# Side-chain swaps in an antibody Fv against TusB

The target was sulfurtransferase complex subunit TusB from a Candidatus Bathyarchaeota archaeon: MLLVVLGSGEEGERDALLEMIGRGTLLLLVHGACKFAADEGFREEARRRGVKLFALREDLEEGGLLDQKIDCVEVVDYDGWVRLLEGCESVFSWL

The starting Fv, numbered sequentially along each chain, was: VH: QVQLQESGPGLVAPSQSLSITCTVSGFSLTRLSVNWVRQPPGKGLEWLGMISPLGSTSYNSALKSRLSISKDNSKSQVFLKMNSLHTDDTARYYCARVRRLVTDYWGQGTTVTVSS VL: DIVLTQSPASLSASVGETVTITCRASGNVGILLAWYQQKQGKSPQLLVYYISRLADGVPSRFSGSGSGTQYSLKINSLQPDDFGSYYCQHSYGNVWTFGGGTKLEIK

Here is the predicted structure of the unmutated complex.
Amino acid sequence: MLLVVLGSGEEGERDALLEMIGRGTLLLLVHGACKFAADEGFREEARRRGVKLFALREDLEEGGLLDQKIDCVEVVDYDGWVRLLEGCESVFSWL
Amino acid sequence: QVQLQESGPGLVAPSQSLSITCTVSGFSLTRLSVNWVRQPPGKGLEWLGMISPLGSTSYNSALKSRLSISKDNSKSQVFLKMNSLHTDDTARYYCARVRRLVTDYWGQGTTVTVSS
Amino acid sequence: DIVLTQSPASLSASVGETVTITCRASGNVGILLAWYQQKQGKSPQLLVYYISRLADGVPSRFSGSGSGTQYSLKINSLQPDDFGSYYCQHSYGNVWTFGGGTKLEIK
């Protein structure tokens, strides 16, 4: 499995990355990218490609997004981030 | 056995370009990133940049305009190019493996001297 | 860019002492802080990663700790082989940085 850490809040960079990934990819949203957890079109496209979505709790709280219902996005804390890192063969960042 | 080995020019004149090749074994460049790091004589470590499994790159902000990192996955090689060299670019240059956002194996490094 | 400030820049200590090296970050690096040991004339080696996890083969007398912006490397019962330089490093964000280093000299 591949873990990608997306931190850029730029839709162009998000979309470029999404074109390169699919089934077997875990995508963790951090920093400015956490806003994409609330983007229904983005979540639908990731699901269509077989990409599993995660978002960092600490960054969702900072952005005021934690109280929203975010279907198909798993919220993880720092311990959850470590588990994702250790559970994947390949990891890189798109920050 | 994970190994990284740097091969560079040794001596380069100012204003010229530096090219260093990192040859890796024991892991695949399609799975793991590679860092470049340098160390001037008697000074600390300076991160230069990284290339990801998918070929994306990131660079030290102060050096970005002079650096280029590329790779050839089939040859297990990563390339560092630095343009417009100054004597301050004299250093030992390392490549190092990145696994799970941790730099865990280092090459022996190669010394590059920039001198008239 | 996140700046890492190490202190002290140099330190002299005797065998058997306990020493602590600190690393202060200009911003939160999450769990992505590591420590490297570099012996004279050698390549750096990974010592600690994810703040407190020891790399394979590292003796338990080494320990890392910290959170937020403050991190420490502690060496209990200092041995002659511990002589060298120590660097903290973060891997958070697009640009990675090293601390300025701490030179540990054995009396």

All structures and binding outcomes here were predicted by computer, not measured.

## Round 1: light-chain R53V + G93L

Light-chain Arg53 formed a salt bridge with target Glu86, while Gly93 grazed target Leu95. Grafting R53V + G93L onto the starting design greatly loosened its predicted grip. No reliable pose emerged. The missing salt bridge or crowding at position 93 could have been responsible.

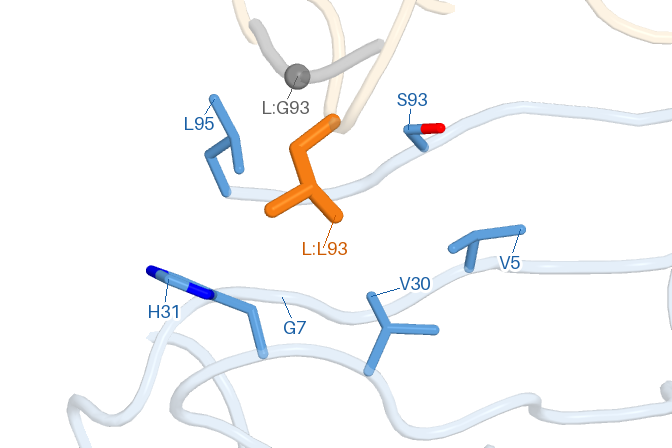
Light-chain G93L near target Val30, His31 and Leu95, with the old residue gray, the new orange and the target's blue. In every panel, a dashed line is a polar contact in that particular model; the text follows the consensus of the predictions, so the two can differ.

## Round 2: heavy-chain R100N + light-chain Y92L

Heavy-chain Arg100 hydrogen-bonded to the target backbone at Leu85, Glu86 and Cys88, and light-chain Tyr92 rested against target His31 and Trp81. The swaps rendered the binder far less potent in the prediction. Its placement became uncertain, perhaps because the shorter side chains could not reach their partners.

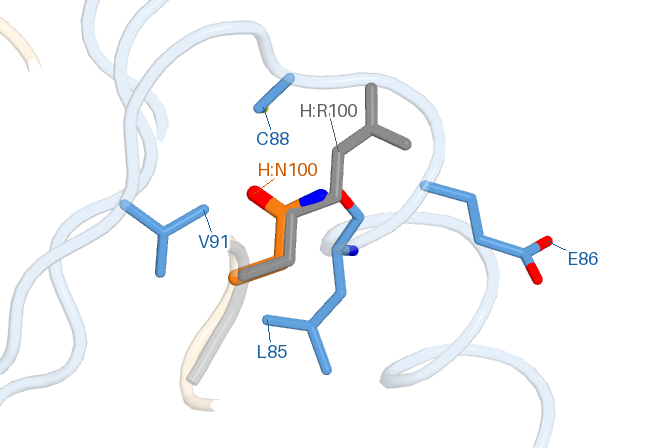
Heavy-chain R100N beside target Leu85, Glu86 and Cys88.

## Round 3: heavy-chain P53F + light-chain N94K

Heavy-chain Pro53 touched target Phe92, and light-chain Asn94 hydrogen-bonded to the backbone of target Leu95. What the pair did to predicted binding was strengthen it greatly, and this design became the incumbent.

Phe53 spread across target Leu2, Ser90, Val91 and Phe92, whereas Lys94 found no lasting partner. Burial of more nonpolar surface by the ring was the likeliest explanation, although neither swap was tried alone.

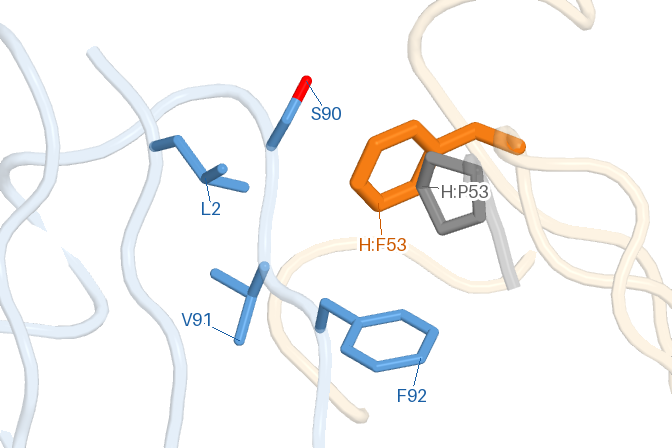
Heavy-chain P53F with target Leu2, Ser90, Val91 and Phe92.

## Round 4: light-chain G30D + Y50V

Light-chain Gly30 skimmed target Tyr78 and Trp81, while Tyr50 lay on target Val82 and Leu85. The outcome for modelled engagement was an improvement, and both swaps were kept.

Asp30 hydrogen-bonded to target His31 and pressed against Tyr78 and Trp81. Val50 retained only Val82, but neighbouring light-chain Tyr49 gained a hydrogen bond to target Glu86. Together the gains apparently outweighed heavy-chain Arg100's lost bonds to the target backbone at Leu85 and Cys88.

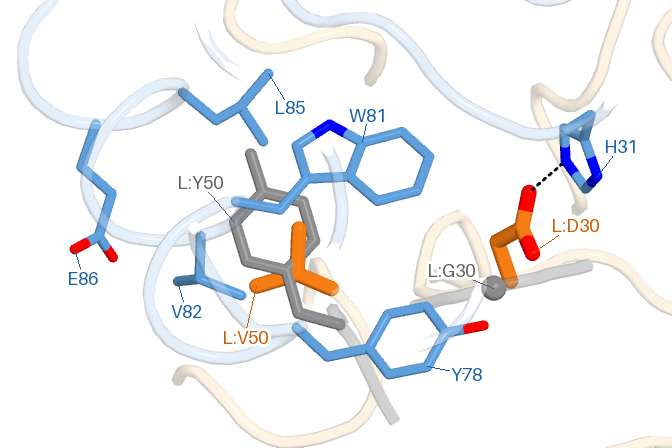
Light-chain G30D + Y50V with target His31, Tyr78, Trp81, Val82 and Leu85.

## Round 5: heavy-chain S52A + L101P

Heavy-chain Ser52 met target Phe92, and Leu101 nestled against target Leu85, Val91 and Ser93. With S52A + L101P installed, the Fv proved a far inferior predicted binder, with no dependable pose. Proline may have distorted the loop and removed hydrophobic contact, though its share could not be separated from alanine's.

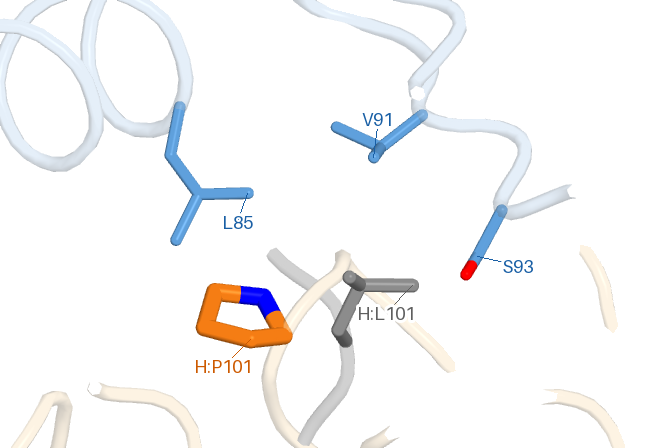
Heavy-chain L101P, laid onto the incumbent's pose, beside target Leu85, Val91 and Ser93.

## Round 6: heavy-chain R100L

Heavy-chain Arg100 lay along target Leu85 and Glu86, hydrogen-bonding to the latter's backbone. Grafting R100L onto the incumbent loosened its computed grip. Leucine still touched both residues but could not donate the bond, suggesting that this end of the target helix rewarded a polar tip as well as packing.

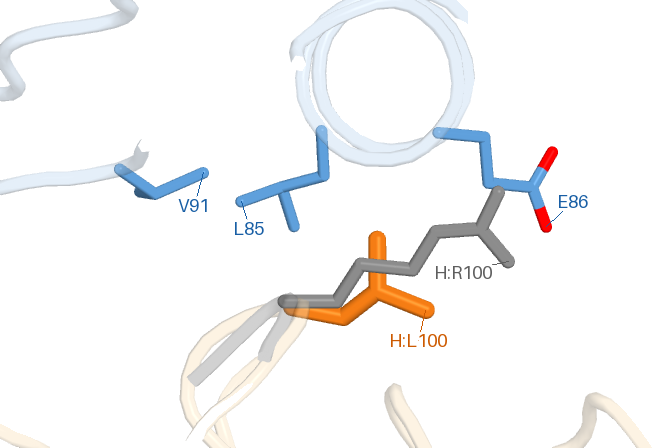
Heavy-chain R100L near target Leu85, Glu86 and Val91.

## Round 7: heavy-chain F53K + L101F

Heavy-chain Phe53 covered target Leu2 and Ser90 through Phe92, while Leu101 contacted target Leu85, Val91 and Ser93. The pair rendered the binder much less potent in the model. It could not be placed with confidence; a charge on a nonpolar patch and an oversized ring were both plausible causes.

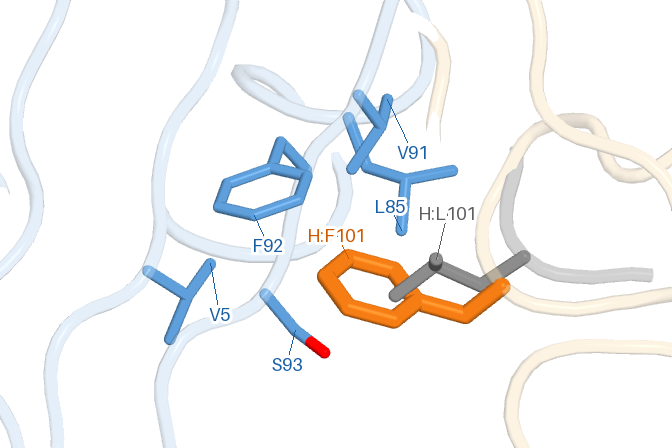
Heavy-chain L101F among target Val5, Leu85, Val91, Phe92 and Ser93.

## Round 8: heavy-chain R31S + light-chain Y92D

Heavy-chain Arg31 formed a salt bridge with target Glu89, while light-chain Tyr92 hydrogen-bonded to target His31 and touched Leu95. The effect of the swaps was to weaken predicted binding sharply.

Ser31 kept a backbone hydrogen bond to target Ser90 and Asp92 still touched Leu95, but their links to Glu89 and His31 vanished. Heavy-chain packing also thinned elsewhere, suggesting that the combined losses unsettled the wider interface.

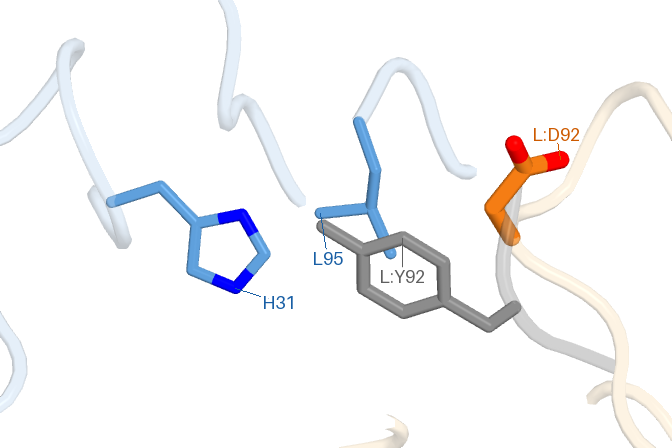
Light-chain Y92D with target His31 and Leu95.

## Round 9: light-chain D30K + I31F

Light-chain Asp30 and Ile31 both leaned on target Tyr78 and Trp81, with the former also bonding to target His31 and the latter touching Val82. The outcome for predicted engagement was essentially no change, so the incumbent stayed.

Lys30 traded its old contacts for salt bridges with target Glu58 and Asp59, and Phe31 exchanged target Val82 for Leu56. Gains and losses seemingly cancelled.

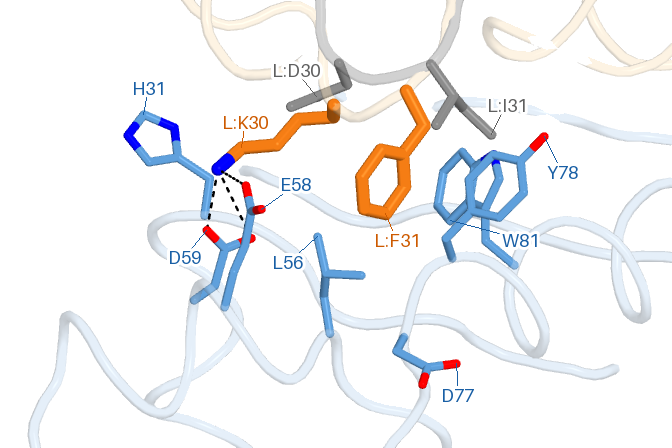
Light-chain D30K + I31F with target Leu56, Glu58, Asp59, Tyr78 and Trp81.

## Round 10: heavy-chain L54I + L101V

Heavy-chain Leu54 touched target Phe92, and Leu101 spanned target Leu85, Val91 and Ser93. With both swaps installed, the Fv was an inferior binder by prediction. Ile54 retained Phe92, but Val101 lost Ser93 and heavy-chain Phe53 lost Val91. Valine's shorter reach was a plausible, unisolated cause.

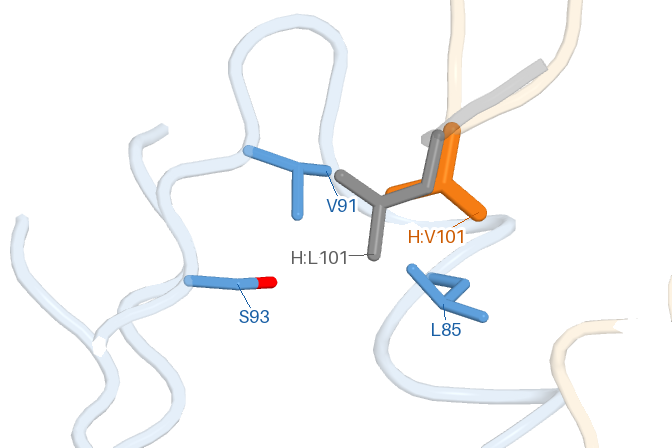
Heavy-chain L101V beside target Leu85, Val91 and Ser93.

## Round 11: heavy-chain F53M + light-chain G93L

Heavy-chain Phe53 reached from the target's Ser90–Phe92 strand to Leu2, and light-chain Gly93 brushed target Leu95. Grafting the pair onto the incumbent loosened its modelled hold. Met53 kept the strand but missed Leu2, while Leu93 added no real contact. The ring probably filled its patch better, although a cost from replacing glycine remained possible.

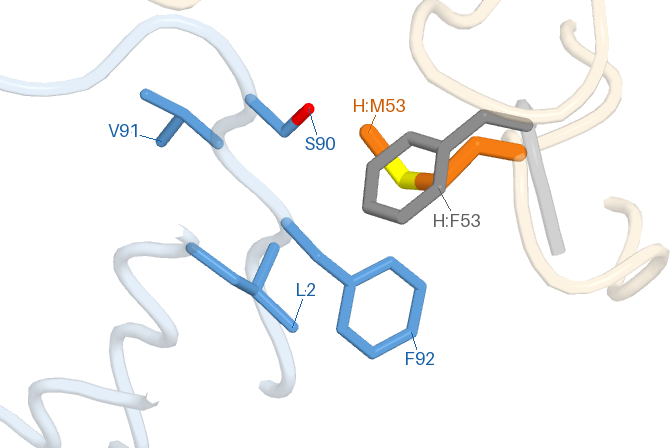
Heavy-chain F53M with target Leu2, Ser90, Val91 and Phe92.

## Round 12: heavy-chain R31E

Heavy-chain Arg31 paired with target Glu89 and made a backbone hydrogen bond to target Ser90. R31E rendered the binder less potent by computation. The backbone bond survived but the salt bridge did not, suggesting that a positive charge suited the position opposite Glu89.

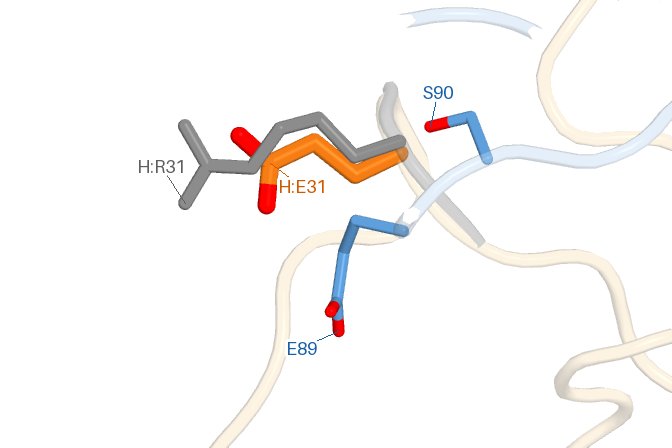
Heavy-chain R31E near target Glu89 and Ser90.

## Round 13: heavy-chain L101R

Heavy-chain Leu101 bridged target Leu85, on a helix, and Val91 and Ser93, on a strand. What L101R did to predicted binding was weaken it severely. Arginine retained only Val91, probably because this largely nonpolar site could not accommodate a long, charged side chain.

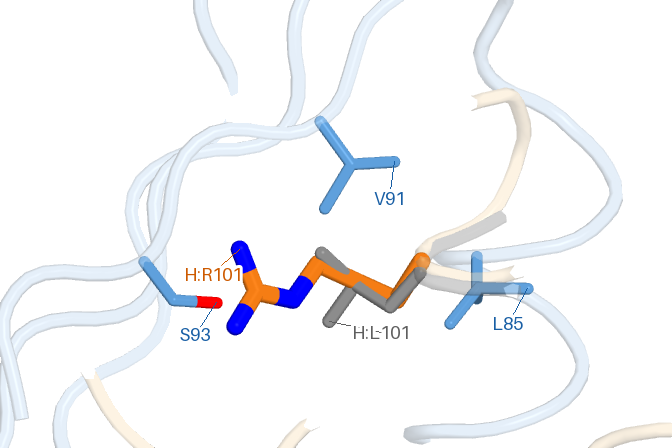
Heavy-chain L101R beside target Leu85, Val91 and Ser93.

## Round 14: heavy-chain L101I

This swap replaced heavy-chain Leu101, still against target Leu85, Val91 and Ser93, with its isomer. The outcome for computed engagement was a loss. Isoleucine held only Leu85. Since size and hydrophobicity hardly changed, the position of the branch appeared to matter.

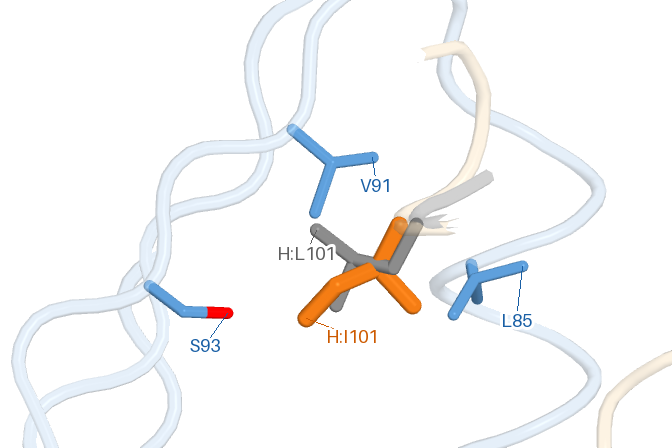
Heavy-chain L101I with target Leu85, Val91 and Ser93.

## Round 15: light-chain D30R

Light-chain Asp30 hydrogen-bonded to target His31 and lay against Tyr78 and Trp81. With D30R installed, the Fv proved a superior predicted binder and became the incumbent.

Arg30 gave up the hydrogen bond but touched all three residues and added a salt bridge with target Asp59. Arginine probably helped by combining charge pairing with aromatic packing, whereas lysine, tried alongside I31F, had supplied only the former.

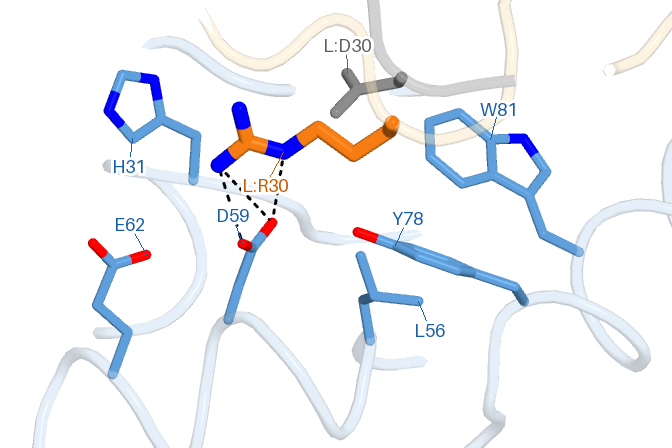
Light-chain D30R with target His31, Asp59, Tyr78 and Trp81.

## The resulting design and the target's preferences

The best design, predicted to bind far better than the start, carried heavy-chain P53F and light-chain G30R + Y50V + N94K: VH: QVQLQESGPGLVAPSQSLSITCTVSGFSLTRLSVNWVRQPPGKGLEWLGMISFLGSTSYNSALKSRLSISKDNSKSQVFLKMNSLHTDDTARYYCARVRRLVTDYWGQGTTVTVSS VL: DIVLTQSPASLSASVGETVTITCRASGNVRILLAWYQQKQGKSPQLLVYVISRLADGVPSRFSGSGSGTQYSLKINSLQPDDFGSYYCQHSYGKVWTFGGGTKLEIK

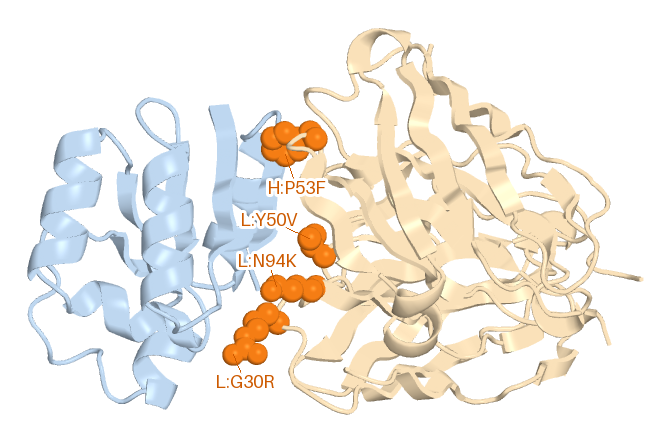
The final complex, with the target pale blue, the binder pale orange and the changed side chains as orange spheres.

The predictions favored closely fitted hydrophobic side chains along the target's Ser90–Ser93 strand: phenylalanine at heavy-chain 53 and, specifically, leucine at heavy-chain 101. Around these they favored arginines, at heavy-chain 31 for target Glu89, at heavy-chain 100 for the Glu86 backbone, and at light-chain 30 for Asp59 and the nearby aromatic rings. Light-chain Arg53, opposite target Glu86, and Tyr92, opposite target His31, also appeared worth keeping, although, like light-chain Val50, they were judged only in paired swaps.

The predictions disfavored charge or altered branching at heavy-chain 101, charge reversal opposite target Glu89, and a purely nonpolar side chain at heavy-chain 100, where the target backbone offered a hydrogen bond.